Antibody Fv substitutions against a bacterial DUF433 domain-containing protein

Target sequence: MKGARTMQAVASWISKKADRCGGDACIRDTRIPVWVLVGYRRLGTTDHEILRAYPTLLAGDLEAAWDYLAKNPEEIATAIRENQEGADGFVE

Starting Fv, with heavy (HC) and light (LC) chains each numbered sequentially: VH: EVQLVQSGAEVKKPGSSVKVSCKASGYDITYNVSHWVRQAPGQSLEWIGYIFNFDTNTDYNQKFKNRATLTVDNPTNTAYMELSSLRSEDTAFYYCVNITARDDYWGQGTLVTVSS VL: DIQLTQSPSTLSASVGDRVTITCRASESLPYLDGDSLTWFQQKPGKAPKLLMYAASTLGSGVPSRFSGSGSGTEFTLTISSLQPDDFATYYCQQELSLPTSFGQGTKVEVK

Here is the predicted structure of the unmutated complex.
């Protein structure tokens, strides 16, 4: 199998479990929180740039993340706000 | 300013191990991936593997899978690469690389020399 | 695994010259908006510097005299008017599949 990041037939999903990512919505079993990806998107980062930064993500994963954001905007906004109040966050 | 600062050069005997550190400053590595790449003098680059810093999942180039170990210490913002069973052909500059969604950050490189 | 072959291995050029470097992949590198092909510049004693990704997208702070083209298995890096700062070694990298891999490099040196 070649091109697993772009040509893999693996279905994308969002998981939300108390014992993973502190209960935040995450991409499949990767433990990458949706709010992190949305944070980058808010800064103007392209999908390609995000996929390059996270080798375990598939292109379909971003589509799933953006669909989740569209359906749960207040949840994601809250997660971003709560995680930006501490030492966590993006490189300036 | 974002910086990746690696530990100093090492001279090692065949059969021993080396552990290279990579301390980040100016950003929190927790939600990023740390890659390790090496370059023998005068040669091209070779990918060793990556570690996903917040969940410590790793993936390795098959060439190194039984000898390389990638770890991270998130509280100190430091990633580590250990290479065991060293041979002369492991003589190289070893680089940590953090590819963020905003830029690529490279450490300054660590020369590891393996000689008897 | 995907092998990358660069040509030429060494290129002698003068300031002001148009320089073209080729990277050939053993397999097609299709991706979203561009192929998964990255270019780096490296000067002696320094870490590589990102020049270009997605075959044609300039990295941050990279001068516009650098451009990339190609798709599938054939890619080129072009410097439209070589500057003194551009004498360096250039590497292509594929990021489509693991293990990610690099070309052998093209050294651009003073004629």
């Amino acid at each position: 199998m070649k091109g697993a990041r772009t040509m893999q037939a693996v279905a994308s999903w969002i998981s939300k479990k108390a014992d993973r990512c502190g209960g935040d919505a995450c991409i499949r079993d990767t433990r990458i929180p949706v709010w992190v990806l949305v944070g980058y998107r808010r800064l103007g980062t392209t999908d390609h740039e995000i996929l390059r930064a996270y080798p375990t993500l598939l292109a379909g994963d971003l589509e799933a993340a953006w669909d989740y954001l569209a359906k749960n905007p207040e949840e994601i906004a809250t997660a971003i706000r709560e995680n930006q109040e501490g030492a966590d966050g993006f490189v300036e | 300013e974002v910086q990746l600062v690696q530990s100093g050069a090492e001279v090692k005997k065949p059969g021993s191990s080396v552990k290279v550190s990579c301390k980040a400053s100016g950003y929190d590595i927790t939600y990023n991936v740390s890659h390790w790449v090496r370059q023998a003098p005068g040669q091209s680059l070779e990918w060793i593997g990556y570690i996903f810093n917040f969940d410590t999942n790793t993936d390795y180039n098959q060439k190194f899978k039984n000898r390389a170990t990638l770890t991270v210490d998130n509280p100190t913002n430091t990633a580590y690469m250990e290479l065991s069973s060293l041979r002369s052909e492991d003589t190289a500059f070893y680089y940590c690389v953090n590819i963020t969604a905003r830029d690529d950050y490279w450490g300054q490189g660590t020369l590891v020399t393996v000689s008897s | 695994d995907i092998q990358l072959t660069q040509s030429p291995s060494t290129l002698s050029a003068s300031v002001g010259d148009r320089v073209t470097i080729t990277c050939r992949a053993s397999e097609s590198l299709p991706y979203l908006d561009g192929d998964s092909l990255t270019w780096f510049q490296q000067k002696p004693g320094k870490a590589p510097k990102l020049l270009m990704y997605a075959a044609s997208t300039l990295g941050s702070g990279v001068p516009s005299r650098f451009s990339g083209s190609g798709s599938g298995t054939e890619f080129t890096l072009t410097i439209s008017s070589l500057q003194p700062d551009d004498f360096a070694t250039y590497y292509c990298q594929q990021e489509l599949s693991l293990p990610t891999s690099f070309g052998q490099g093209t050294k651009v040196e003073v004629k």

All structures and binding changes here come from a computational model's assessment of predicted interfaces, not from measurement.

1. What does HC p.Ala101Pro, in CDR-H3, do to the starting design? Result: predicted affinity is much higher. The starting Fv has no reliable docked position, whereas Pro101 settles against target Tyr40, Thr45, Ile50, Ala53 and Tyr54. Its compact ring probably suits this largely hydrophobic patch and may also steady the loop. This mutant becomes the working design.

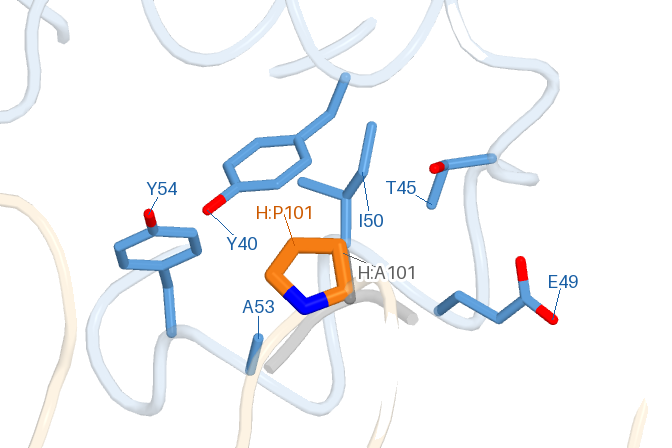
HC p.Ala101Pro beside target Tyr40, Ile50 and Tyr54, with the old side chain gray, the new one orange and target residues blue. The close-ups each come from a single predicted structure, whose polar contacts are dashed; the text goes by what most predictions agree on, which may be fewer bonds.

2. How does HC p.Tyr27Asp + HC p.Asp55Thr + LC p.Glu95Pro compare? Result: computed binding goes down sharply, and the model can no longer place the Fv with confidence. In the working design, HC Tyr27 has no steady contact, HC Asp55 rests against target Arg31, and LC Glu95 forms a salt bridge with target Arg52. Removing acids beside arginines is a plausible cause, but the three effects cannot be separated.

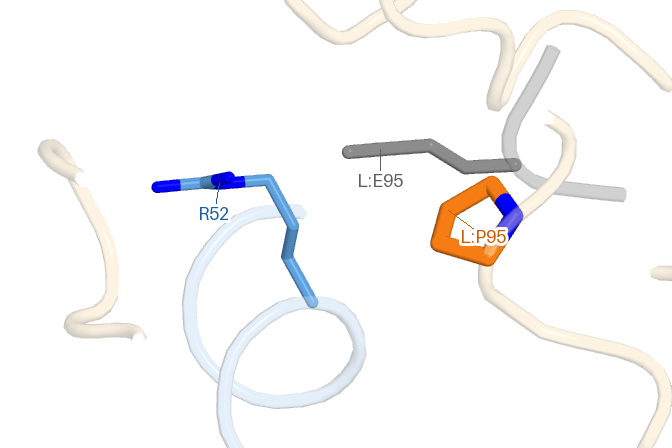
LC p.Glu95Pro with target Arg52.

3. What follows from LC p.Gly34Ala, in CDR-L1? Result: predicted affinity is essentially unchanged. Glycine and alanine both merely graze target His48, so the added methyl group seems to find little to do. Gly34 stays.

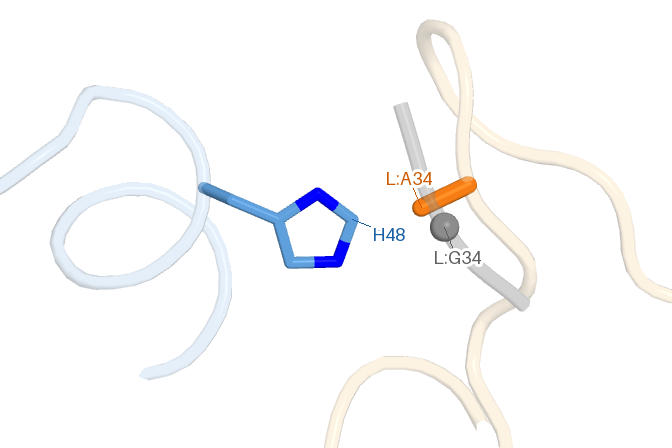
LC p.Gly34Ala near target His48.

4. What is the effect of HC p.Tyr31Phe, in CDR-H1? Result: the calculation disfavors it. Phenylalanine keeps the packing on target Pro33, Trp35 and Val36 and the backbone hydrogen bond to target Tyr54, while HC Asp28 gains contact with target Gly89. The missing hydroxyl may matter, but these contacts do not explain the decline. Tyr31 is retained.

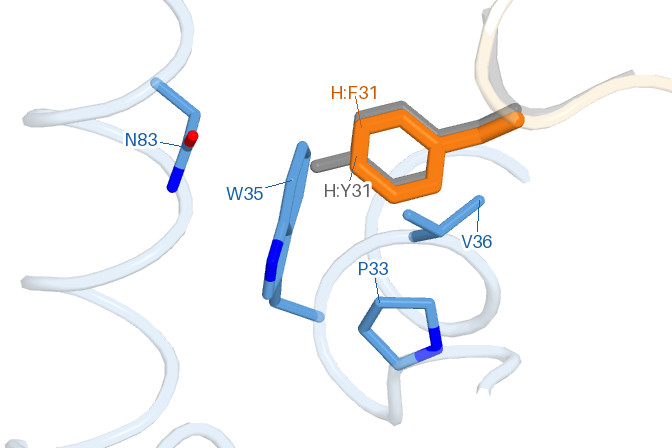
HC p.Tyr31Phe among target Pro33, Trp35, Val36 and Asn83.

5. How does LC p.Glu95Trp, in CDR-L3, fare? Result: predicted affinity is lower. Tryptophan lies against target His48, Leu51 and Arg52 and makes a backbone hydrogen bond to target Arg5, but the salt bridge to Arg52 is gone. That arginine gains a hydrogen bond from LC Thr38 and loses the packing of LC Tyr53. Extra surface apparently cannot replace the charge pair, and Glu95 stays.

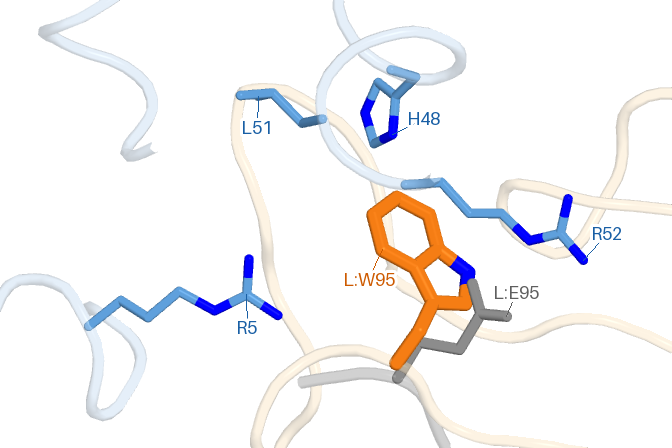
LC p.Glu95Trp with target Arg5, His48, Leu51 and Arg52.

6. What happens with HC p.Tyr50Trp + HC p.Pro101Phe + LC p.Glu95Tyr? Result: this mutant is strongly disfavored by the calculation, and the pose shifts. HC Trp50 reaches target Thr56 as well as Pro55, but HC Phe101 touches only target Thr45 and Glu49, leaving proline's hydrophobic patch. LC Tyr95 trades the salt bridge for a hydrogen bond to target His48. HC Tyr31, Asn32 and Arg102 also lose contacts. The larger rings may crowd the interface, though none can be blamed individually.

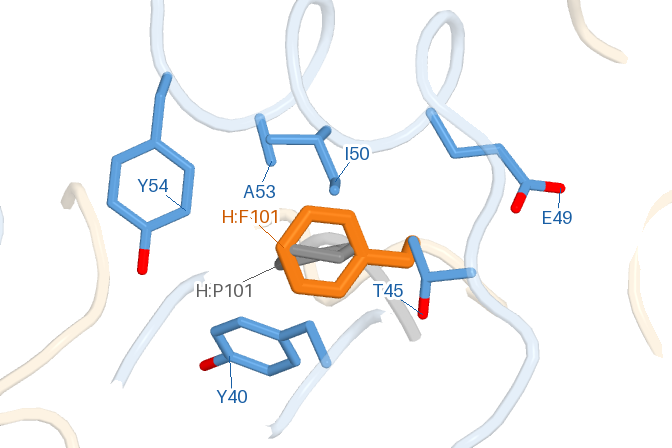
HC p.Pro101Phe with target Tyr40, Thr45, Glu49, Ile50, Ala53 and Tyr54.

7. What does HC p.Asp55Tyr do in CDR-H2? Result: computed binding goes down a long way. Aspartate rests on target Arg31; tyrosine adds packing on target Cys21 and Pro33 and a hydrogen bond to the Cys21 backbone. Meanwhile HC Tyr31 loses target Pro33, and HC Arg102 loses target Tyr40 and Leu43. The ring may displace its neighbor while removing a useful negative charge. Asp55 remains.

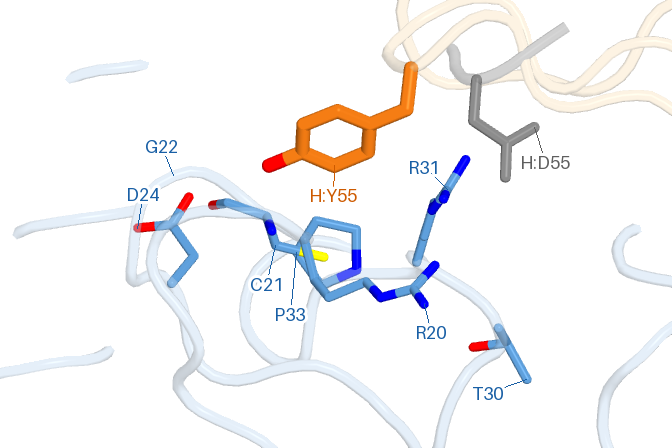
HC p.Asp55Tyr near target Cys21, Arg31 and Pro33.

8. How does HC p.Val33Phe + HC p.Thr100Leu + LC p.Leu96Tyr compare? Result: predicted affinity is higher. In CDR-H1, valine contacts only target Pro55, whereas Phe33 spans Ile32, Tyr54, Pro55 and Thr56. In CDR-H3, threonine just brushes target Ala53, whereas Leu100 packs against target Val91 and makes a backbone hydrogen bond to Arg52. LC Tyr96, like the leucine before it, only skims the target's N-terminus.

HC Pro101 exchanges target Tyr54 for Glu49, and HC Arg102 moves from target Tyr40 and Leu43 to Gly44 and Glu49. Fuller hydrophobic packing is a likely explanation for the gain, but credit belongs to the set. All three substitutions enter the working design.

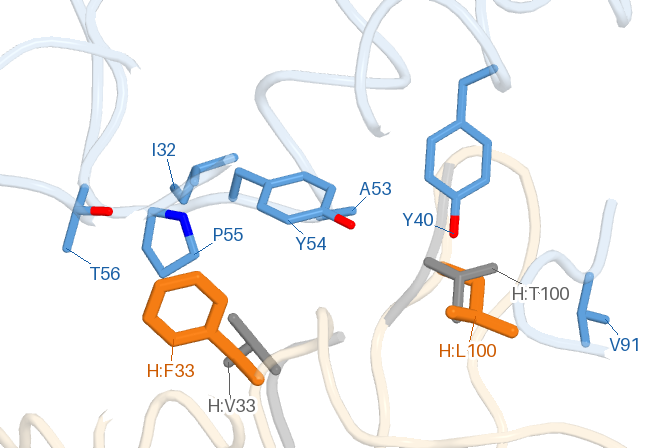
HC p.Val33Phe + HC p.Thr100Leu with target Ile32, Tyr54, Pro55, Thr56 and Val91.

9. What comes of HC p.Tyr105Val, at the end of CDR-H3? Result: computed binding holds about level. Neither side chain engages the target steadily. HC Ile99 picks up target Ala53 while HC Leu100 loses its hydrogen bond to target Arg52. The substitution is not kept.

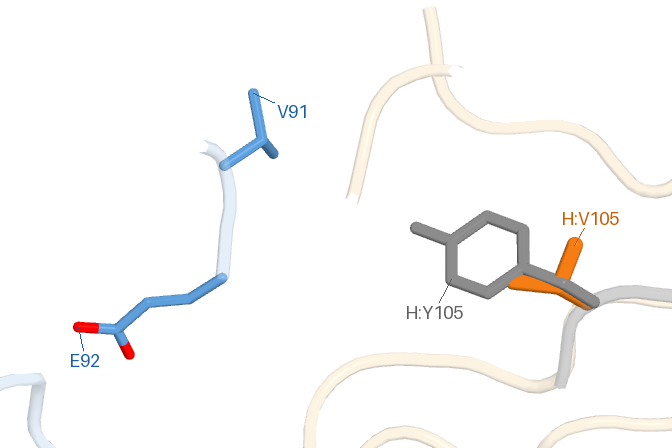
HC p.Tyr105Val with target Val91 and Glu92.

10. And HC p.Asp28Asn, in CDR-H1? Result: the calculation has no clear preference. Aspartate grazes target Ala87 and asparagine grazes target Phe90, suggesting that charge matters little at this edge. The HC Leu100 hydrogen bond again disappears without evident cost. Asp28 stays.

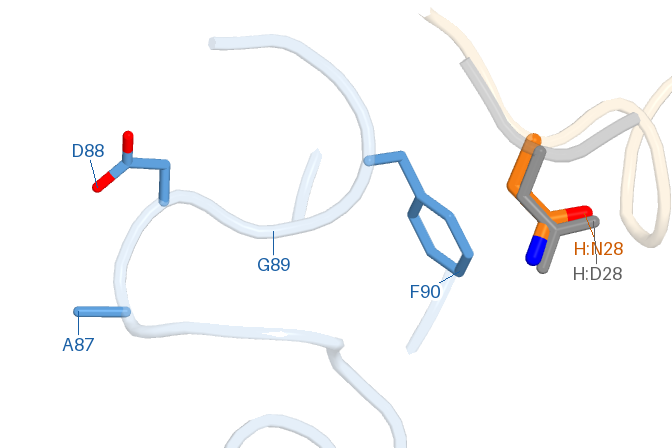
HC p.Asp28Asn beside target Ala87, Asp88, Gly89 and Phe90.

11. How does HC p.Phe33Met + HC p.Phe52Met + LC p.Asp33Thr fare? Result: predicted affinity is far lower. HC Met33 keeps target Tyr54 and Pro55 but loses Ile32 and Thr56. HC Met52 keeps target Ile32 but loses Arg31, and HC Tyr50 comes off target Pro55. LC Thr33 packs and hydrogen-bonds with target His48, which aspartate hardly reaches. Flexible methionines probably cover this surface less well than flat rings, though neither is tested alone.

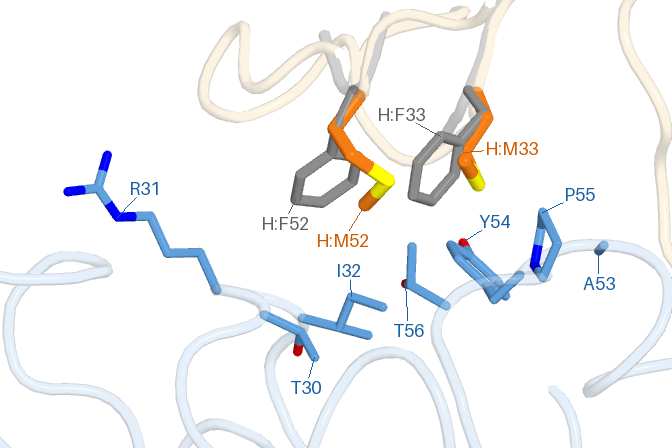
HC p.Phe33Met + HC p.Phe52Met with target Arg31, Ile32, Tyr54, Pro55 and Thr56.

12. What does HC p.Asp55Glu + LC p.Pro30Val + LC p.Tyr96Asp do? Result: computed binding hardly moves. HC Glu55 forms a salt bridge with target Arg31 and a hydrogen bond to the target Cys21 backbone. LC position 30 stays without steady contact, while LC Asp96 meets target Gly3 backbone to backbone. The HC Leu100 hydrogen bond is lost. Either acid seems acceptable at HC 55, although opposing effects could cancel. The working design is unchanged.

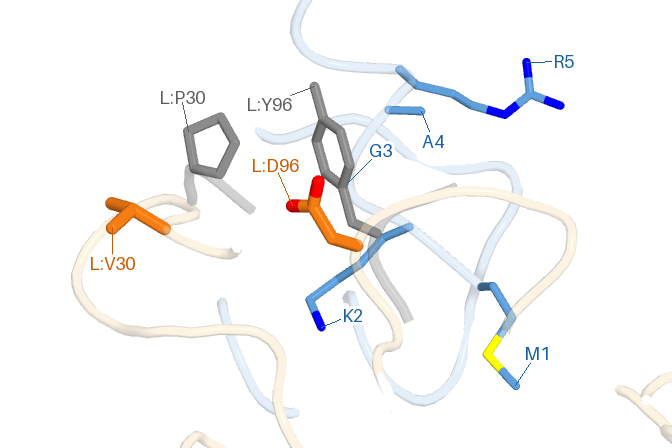
LC p.Tyr96Asp + LC p.Pro30Val with target Met1 through Arg5.

13. What does LC p.Gly34Ala do in the current working design? Result: predicted affinity is again about the same. Alanine now packs against target His48, which glycine only brushes, but this small contact is apparently worth little. Gly34 stays.

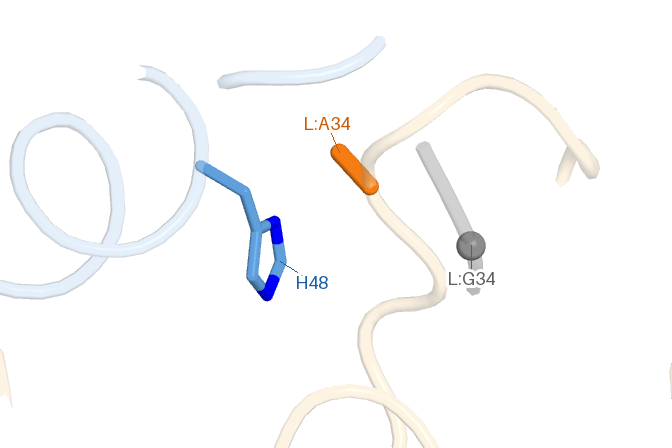
LC p.Gly34Ala with target His48.

14. What follows from HC p.Phe52Val + LC p.Asp33His + LC p.Ser36Glu? Result: computed binding goes down steeply. Valine loses phenylalanine's hold on target Arg31 and Ile32, and HC Asn32 loses its hydrogen bond to target Tyr54. At previously marginal CDR-L1 positions, His33 reaches target Met7 and Glu36 hydrogen-bonds to target His48. Both mutants lacking HC Phe52 fare badly, which suggests that its ring matters without isolating it.

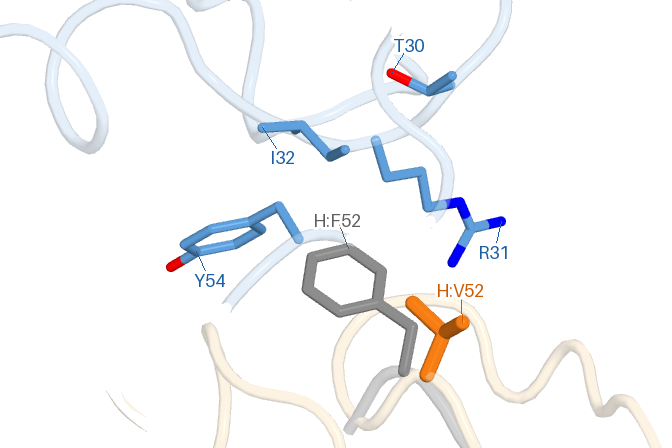
HC p.Phe52Val with target Thr30, Arg31, Ile32 and Tyr54.

15. How does HC p.Arg102Lys, in CDR-H3, compare? Result: the calculation rates the two about equally. Arginine forms a salt bridge with target Glu49 and a hydrogen bond to the target Gly44 backbone; lysine only skims target Leu43, Gly44 and Thr45. HC Ile99 gains target Ala53, and the HC Leu100 hydrogen bond goes. This salt bridge appears dispensable, although Arg102 is retained.

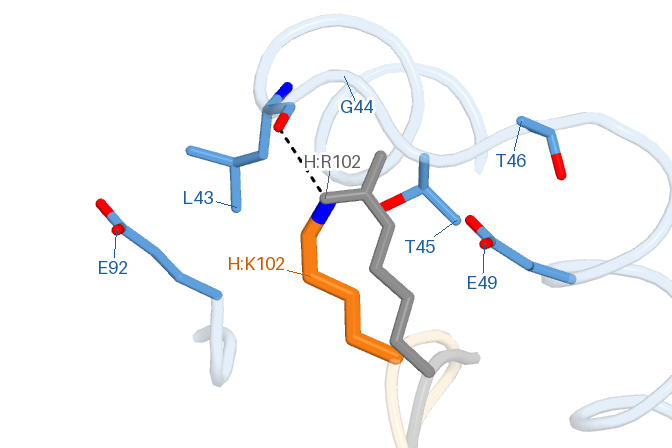
HC p.Arg102Lys near target Leu43, Gly44, Thr45 and Glu49.

16. What is the effect of HC p.Tyr31Trp + HC p.Tyr50Ile + LC p.Glu95Thr? Result: predicted affinity is lower. HC Trp31 preserves tyrosine's contacts, and HC Ile50 still rests on target Pro55. LC Thr95, however, loses target Met1 and the Arg52 salt bridge. That loss fits the other Glu95 mutants, but replacing Tyr31 may also contribute, as in mutant 4. None is carried forward.

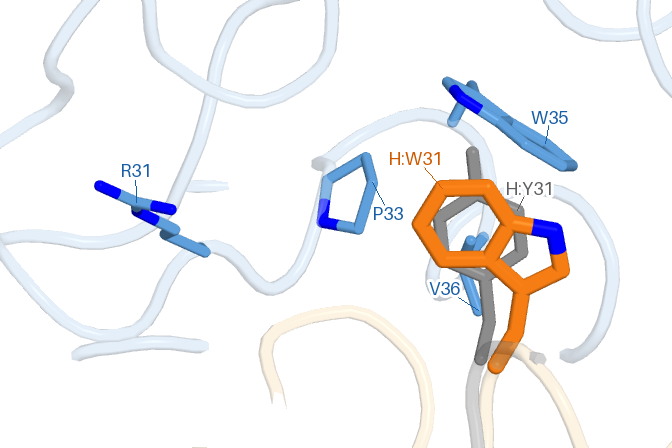
HC p.Tyr31Trp with target Arg31, Pro33, Trp35 and Val36.

The best design is mutant 8, carrying HC p.Val33Phe + HC p.Thr100Leu + HC p.Ala101Pro + LC p.Leu96Tyr. Its interface is confidently modelled, and its predicted affinity is far higher than at the start.

Final sequence: VH: EVQLVQSGAEVKKPGSSVKVSCKASGYDITYNFSHWVRQAPGQSLEWIGYIFNFDTNTDYNQKFKNRATLTVDNPTNTAYMELSSLRSEDTAFYYCVNILPRDDYWGQGTLVTVSS VL: DIQLTQSPSTLSASVGDRVTITCRASESLPYLDGDSLTWFQQKPGKAPKLLMYAASTLGSGVPSRFSGSGSGTEFTLTISSLQPDDFATYYCQQEYSLPTSFGQGTKVEVK

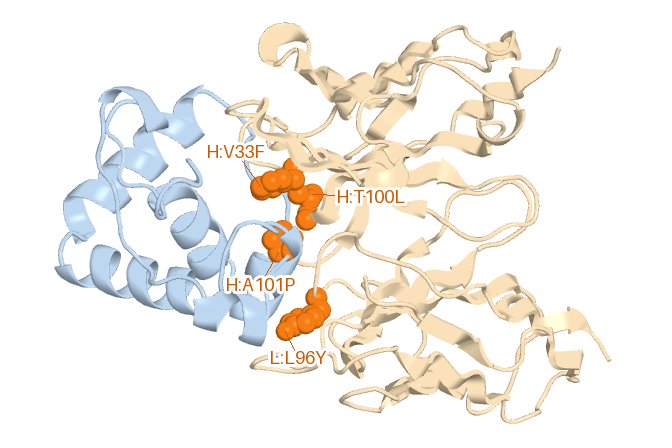
The final complex, with the target pale blue, the binder pale orange and side chains that differ from the start as orange spheres.

For this target, the predictions favor a compact proline at HC 101 against the target's Tyr40, Ile50 and Ala53 patch, with leucine at HC 100 reaching target Val91. They favor aromatic cover nearby: HC Tyr31 on target Pro33, Trp35 and Val36, HC Phe33 across target Ile32 and Tyr54 to Thr56, and HC Phe52 on target Arg31 and Ile32. Support for Leu100, Phe33 and Phe52 comes only from combined substitutions. Acids are favored opposite two target arginines: glutamate at LC 95 for Arg52, and aspartate or probably glutamate at HC 55 for Arg31.

HC 28, 102 and 105 and LC 34 tolerate the substitutions tried, without predicted gain. The calculation argues against replacing either acid with a bulky ring, removing the hydroxyl of HC Tyr31 and, less certainly, shrinking HC Phe33 or Phe52 or enlarging HC Pro101.